The surface this binder covers is mostly helical, a patch of aromatic and aliphatic side chains broken by glycines and edged with acidic residues. It belongs to a DUF6794 domain-containing protein from Pseudomonadota, and the binder is a 66-residue minibinder. Every structure and outcome here comes from computer prediction, and nothing has been measured in the lab.

Target sequence: MKKTLLLALIISTAASAQDEQNLGPDKWPTTVEATVADILASLSAEDKEMLRKNKKDELIMYHHGWGTGIRNYYGLWRGNEKLIESACGKGCHPDEASMVIIKAVWSSLQHEG

Starting binder: GKKMTEEEFKMHFLDLKLQLRLPKRNIKTKEGMEKVIDKTVEKNLPEYGKEDQEKMKKELKKALLN

Computed backbone of the complex, before any changes:
Amino acid sequence: MKKTLLLALIISTAASAQDEQNLGPDKWPTTVEATVADILASLSAEDKEMLRKNKKDELIMYHHGWGTGIRNYYGLWRGNEKLIESACGKGCHPDEASMVIIKAVWSSLQHEG
Amino acid sequence: GKKMTEEEFKMHFLDLKLQLRLPKRNIKTKEGMEKVIDKTVEKNLPEYGKEDQEKMKKELKKALLN
Repeated sequence: MKKTLLLALIISTAASAQDEQNLGPDKWPTTVEATVADILASLSAEDKEMLRKNKKDELIMYHHGWGTGIRNYYGLWRGNEKLIESACGKGCHPDEASMVIIKAVWSSLQHEG
Repeated sequence: GKKMTEEEFKMHFLDLKLQLRLPKRNIKTKEGMEKVIDKTVEKNLPEYGKEDQEKMKKELKKALLN
């Protein structure tokens, strides 16, 4: 009888299915370009304008907040080695990879105006 | 807790707003997103006084949950 399976389904629905903060491995983008596109799709015009105004050497200010979010959401600590490699080579630290992604988002906004 | 200047507030507001905008973030309920905002502020700004943290939570909710 599958009563244990029913209990497992009930337990899993509230936290996992509704927590949209982190993608799962099947959904992680695996290149910087795909990750940048995914991020840009979520930003408002106001967000883009404020980010566009940053100087390149100011982007380190995003390391602790936005950068942490990127590292967690895109699985840089949880085995997204393809994205790590796309950003800064095999074995690159997730901190460096997230900063490459942030810089790429910023650079994209400079070209779009 | 530490007192947040206006410049520090603006910096942290944008930084955390960008974090909270991360892609495909479809929270099904307003209450769920409010909890995420609260936790994000508390985790990232624990050194600031409660008044400043609560102001940040309020402004982020206003910006993200209109």

The binder's first helix lies across the target's Asp47, Met50 and the stretch from Met61 to Tyr73. Each mutant is built on and compared with the best design so far, which we'll call the template.

## Leu22 to Thr

Versus the template, the Leu22 to Thr mutant is predicted to be the weaker binder. The binder's leucine rests against the target's Gly69, Ile70 and Tyr73, whereas threonine only grazes Trp66. Short and partly polar, it probably cannot fill this greasy spot. Leu22 stays.

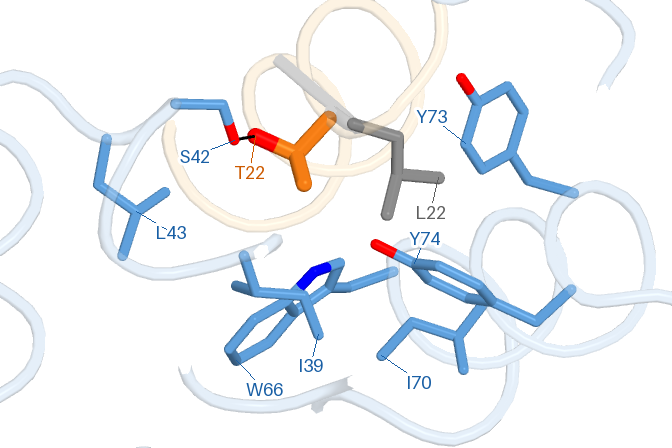
Leu22 to Thr, with the old side chain in gray, the new one in orange and target residues, including Trp66, Ile70 and Tyr73, in blue. Only one of the repeated predictions is pictured each time, with dashes for its possible hydrogen bonds; some don't hold up in repeat predictions, and the text doesn't count them.

## Leu22 to Glu

Replacing Leu22 with Glu makes the binder worse in the prediction. Glutamate reaches the target's Tyr73 but not Gly69 or Ile70. The pose shifts, and the binder's Asp15 loses its hydrogen bond to the target's Gly65 backbone. A charge seems poorly suited to this nonpolar site, and the template is unchanged.

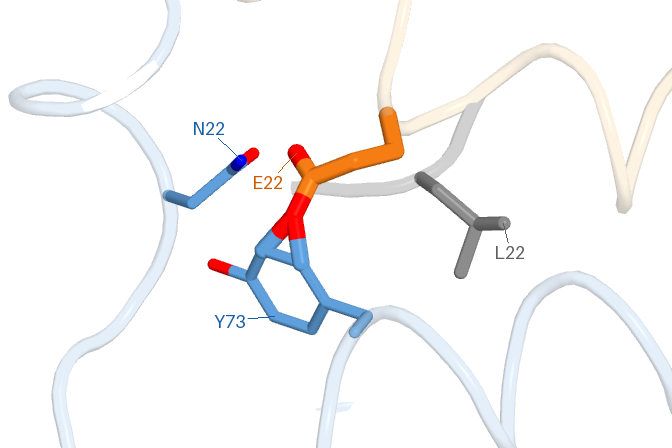
Leu22 to Glu near the target's Asn22 and Tyr73, with the old binder overlaid on the new pose.

## Lys17 to Asn

With Lys17 changed to Asn, the binder is expected to hold the target just as firmly. A salt bridge to the target's Asp47 becomes a hydrogen bond, so a neutral polar partner appears to be enough here. With nothing gained, Lys17 remains.

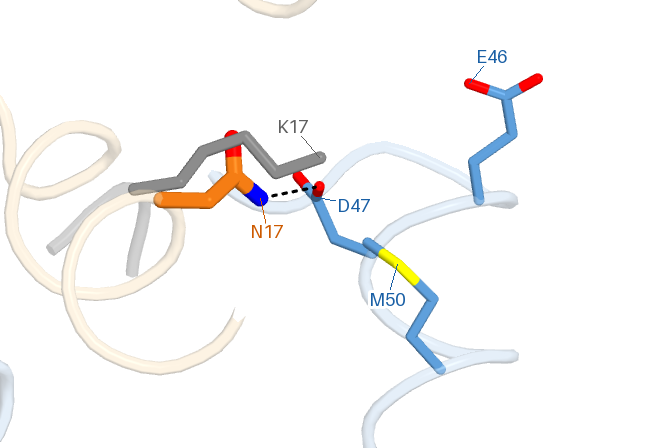
Lys17 to Asn beside the target's Glu46, Asp47 and Met50.

## Arg25 to Phe

No effect on affinity is expected from Arg25 to Phe. The arginine merely brushes the target's Glu20, Gln21 and Tyr73, and phenylalanine finds no lasting partner. Nearby, the binder's Lys24 picks up contact with the target's Tyr73 as Leu22 loses it. The template keeps its arginine.

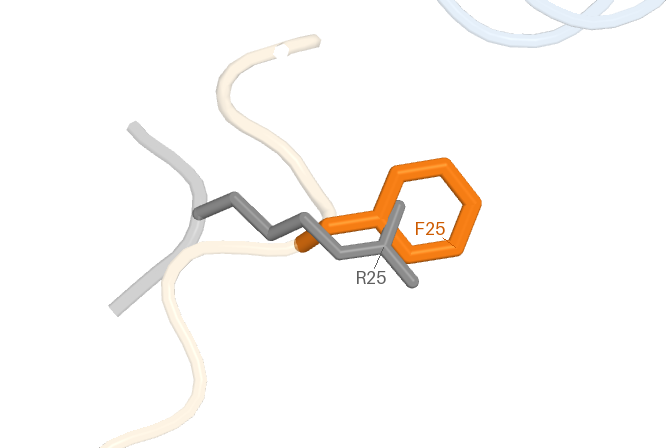
Arg25 to Phe, with the old binder overlaid on the new pose and no target residue close enough to show.

## Asn44 to His

For the Asn44 to His mutant, we'd expect binding on par with the template's. From the binder's second helix, asparagine skims the target's His64 and Gly65. Histidine hydrogen-bonds to the His64 backbone and leans on Thr68, but these added contacts bring no evident benefit, and it is not kept.

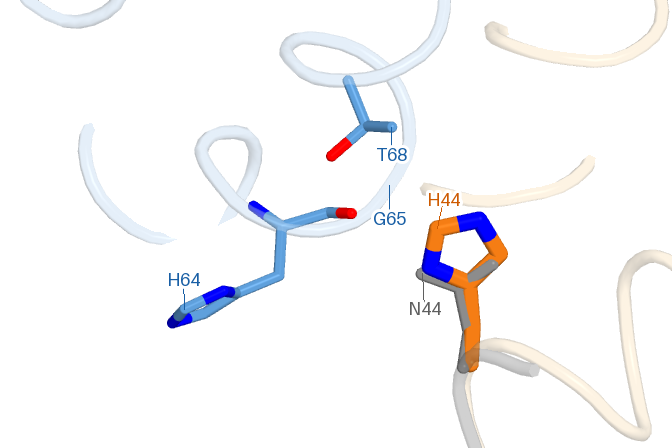
Asn44 to His next to the target's His64, Gly65 and Thr68.

## Leu22 to Trp

The Leu22 to Trp mutant probably binds more weakly than the template, going by the model. Tryptophan meets the target's Gly69 and Tyr73 but misses Ile70. The binder shifts, breaking the salt bridge from its Arg21 to the target's Asp47. This site seems to care about shape as well as greasiness, so leucine stays.

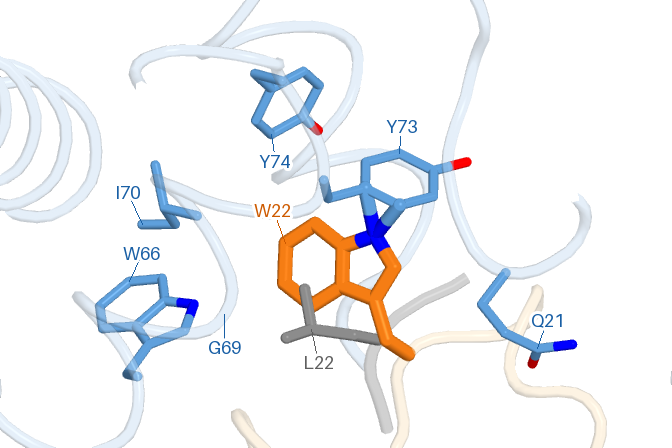
Leu22 to Trp among the target's Gly69, Ile70 and Tyr73, with the old binder overlaid on the new pose.

## Gln19 to Glu

Changing Gln19 to Glu makes the binder better, according to the prediction. Glutamine lies against the target's Gly65, Trp66 and Gly69, while glutamate keeps only Gly65. The binder's Asp15 gains a backbone-to-backbone hydrogen bond with the target's Trp66, but its Leu18 and Leu22 lose touch with the target's Tyr62 and Ile70, respectively. These mixed changes don't clearly explain the gain. This mutant becomes the template.

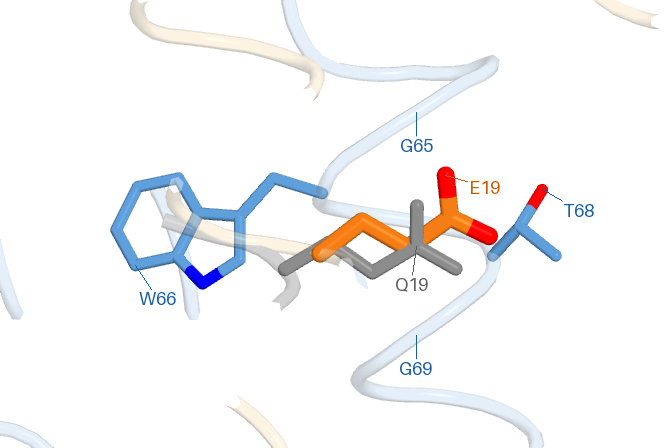
Gln19 to Glu over the target's Gly65, Trp66, Thr68 and Gly69.

## Asp15 to Trp, Leu16 to Asn and Arg25 to Lys

With Asp15 to Trp, Leu16 to Asn and Arg25 to Lys, the binder's predicted hold is far weaker. The model cannot place it reliably, leaving no new contacts to read. In the template, Asp15 nestles against the target's Tyr62 and Gly65 and hydrogen-bonds to the backbone of Gly65 and Trp66. Leu16 only grazes the target's Gly65, and Arg25 touches its Gln21. Losing the aspartate is a plausible cause, though the replacements can't be separated. All are dropped.

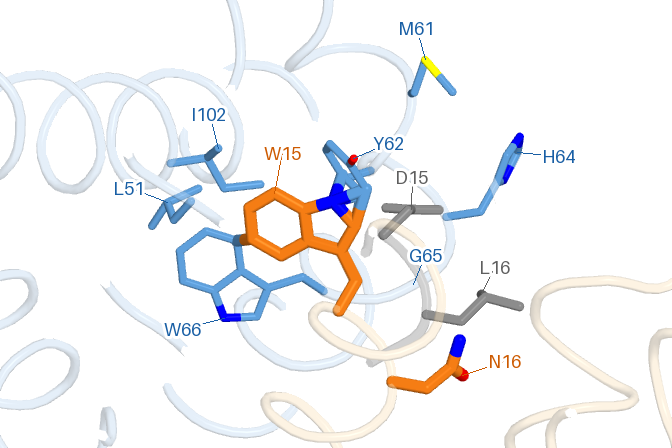
Asp15 to Trp and Leu16 to Asn near the target's Tyr62, Gly65 and Trp66.

## Leu18 to Ala

The computed effect of Leu18 to Ala on affinity is severely detrimental. The binder's leucine spans the target's Asp47 and Trp66, while alanine reaches only Trp66. Trimming the side chain likely leaves a gap in the middle of the interface, which a new contact between the binder's Lys10 and the target's Met50 does not offset. Leu18 is retained.

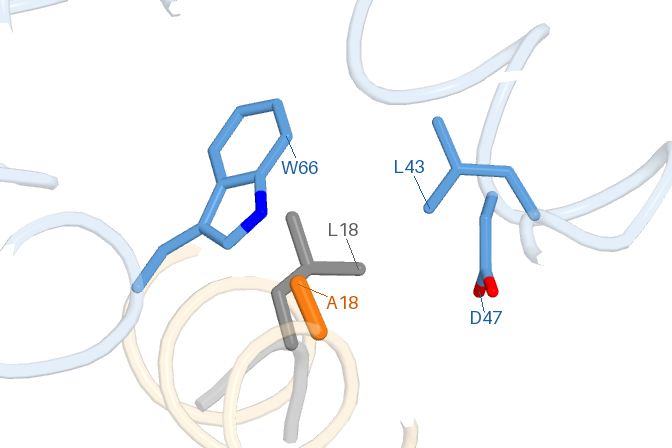
Leu18 to Ala facing the target's Leu43, Asp47 and Trp66.

## Met11 to Leu

For Met11 to Leu, we'd expect binding to match the template's. The binder's methionine sits against the target's Met61, and leucine makes only glancing contact with Asn54, Met61 and Tyr62. A snug fit seems optional at this end of the helix. Met11 stays.

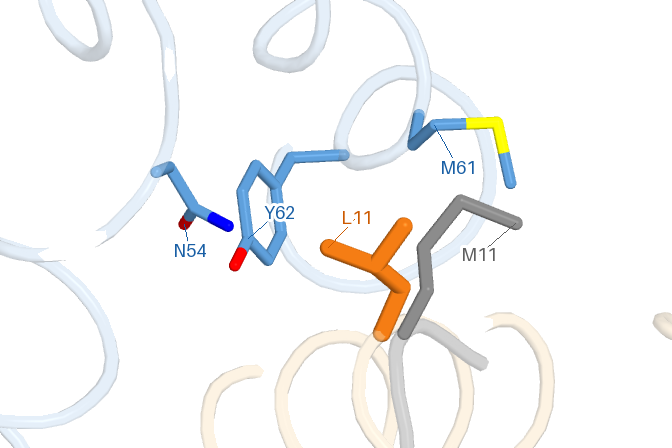
Met11 to Leu near the target's Asn54, Met61 and Tyr62.

## Asp15 to Glu, Arg25 to Lys and Lys28 to Arg

Against the template, the mutant carrying Asp15 to Glu, Arg25 to Lys and Lys28 to Arg is predicted to be a much weaker binder. Every charge is conserved, yet no trustworthy binding position emerges. The binder's Lys28, in a loop, has no stable target contact to lose, whereas glutamate may be too long to reproduce Asp15's hydrogen bonds. That remains an inference, since both mutants that change Asp15 also carry Lys25. None of these replacements is kept.

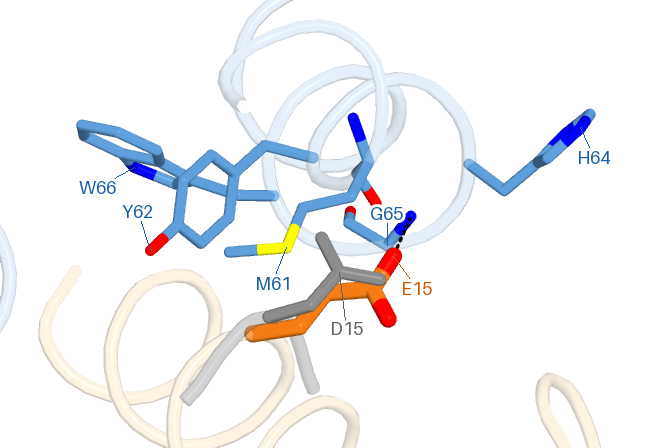
Asp15 to Glu beside the target's Tyr62, Gly65 and Trp66.

## Arg25 to Ser

Swapping Arg25 for Ser makes no real difference to modelled binding. Contact with the target's Gln21 disappears and serine forms nothing steady in its place, so this template seems to depend little on the arginine. It carries on unchanged.

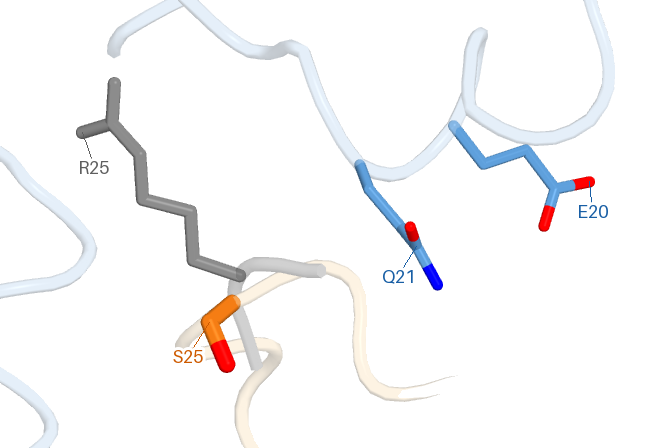
Arg25 to Ser near the target's Glu20 and Gln21.

## Leu14 to Asn

With Leu14 replaced by Asn, the binder is predicted to grip the target more firmly. Leucine touches the target's Met50, Leu51 and Tyr62, and asparagine only Met50. However, the binder's Leu18 now reaches the target's Met50 and Tyr62, and its Arg21 meets the target's Leu43, although Asp15 gives up its backbone-to-backbone bond. The smaller residue may let its neighbors settle in. This is the new template.

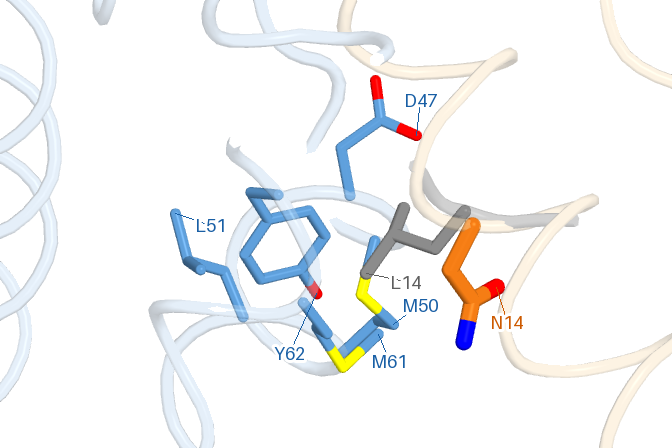
Leu14 to Asn alongside the target's Met50, Leu51 and Tyr62.

## Lys43 to Glu

We expect no effect on affinity from Lys43 to Glu. Neither side chain engages the target consistently from this spot on the binder's second helix, which probably explains why reversing the charge is harmless. Lys43 stays.

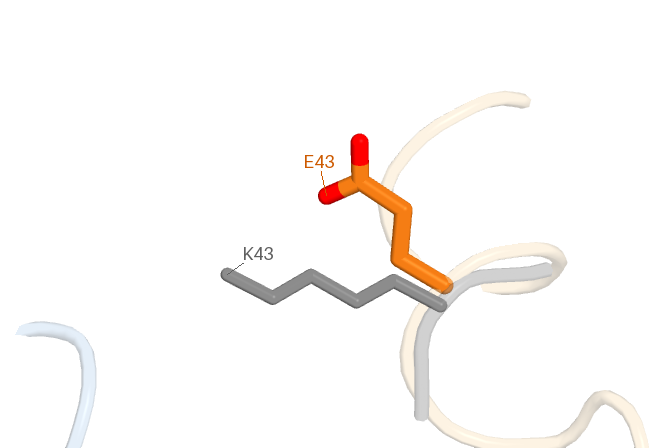
Lys43 to Glu, with no target residue near enough to draw.

## Glu19 to Arg, Arg21 to Lys and Pro23 to Val

For the mutant combining Glu19 to Arg, Arg21 to Lys and Pro23 to Val, we'd expect stronger binding than the template's. Glu19 has by now come to lie along the target's Gly65, Trp66 and Gly69, and arginine trades Trp66 for Thr68. Lys21 preserves the salt bridge to the target's Asp47. Val23 keeps proline's contact with the target's Tyr73 and adds Gln21.

Elsewhere, the binder's Leu18 reaches the target's Leu43, the Leu22 backbone hydrogen-bonds to the target's Tyr73, and Arg25 bonds to the target's Asp38 backbone. Removing a proline may relax the end of the helix, but no single replacement can take the credit. All three enter the template.

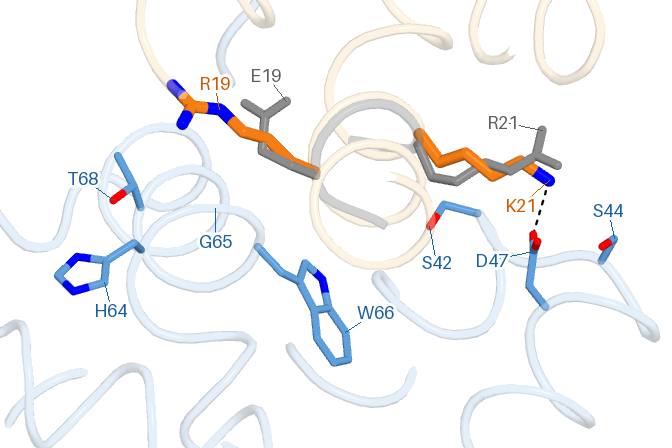
Glu19 to Arg and Arg21 to Lys, with the target's Asp47, Gly65, Trp66 and Thr68.

## Leu18 to Phe

Versus the template, the Leu18 to Phe mutant is probably an equally good binder in the model. Phenylalanine keeps leucine's contacts with the target's Leu43, Met50, Tyr62 and Trp66, and adds Asp47 and Leu51. The site appears to need hydrophobic bulk, but leucine already supplies enough and is kept.

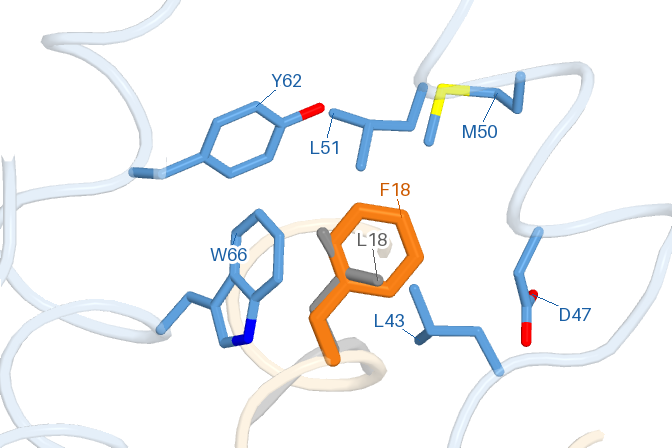
Leu18 to Phe surrounded by the target's Leu43, Met50, Tyr62 and Trp66.

## What this target wants

The best design carries Asn14, Arg19, Lys21 and Val23. It is predicted to bind far better than the starting binder, with a confidently modelled interface.

Final binder: GKKMTEEEFKMHFNDLKLRLKLVKRNIKTKEGMEKVIDKTVEKNLPEYGKEDQEKMKKELKKALLN

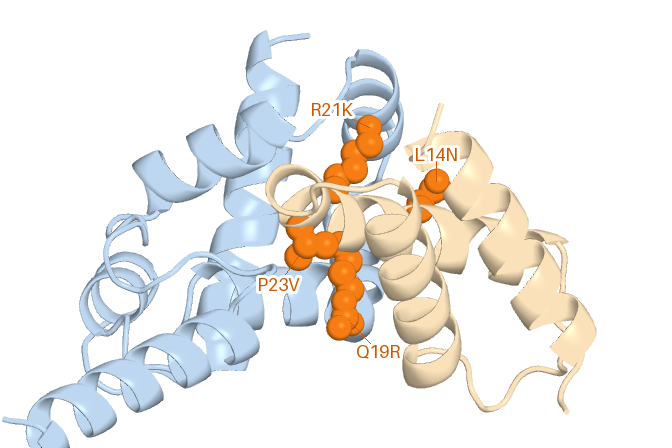
The final complex, with the target in pale blue, the binder in pale orange and side chains that differ from the start as orange spheres.

The predictions favor an interface built around binder positions 15, 18 and 22. Position 18 needs a large hydrophobe, Leu or Phe, against the target's Leu43, Met50, Tyr62 and Trp66. Position 22 prefers leucine beside the target's Gly69, Ile70 and Tyr73. Asp15, bonded to the target's Gly65 and Trp66 backbone, looks worth preserving, though it is never changed alone.

Around this core, the models favor Asn over Leu at binder position 14, and Arg19, Lys21 and Val23 as a set. The target's Asp47 accepts Lys or Asn at position 17, alongside a basic residue at 21. Binder positions 11, 25, 43 and 44 tolerate the single replacements tried, although Arg25 forms a salt bridge with the target's Asp38 in the final design and is not retested there. The changes to avoid are shrinking position 18 to alanine and putting a small polar, acidic or oversized side chain at 22.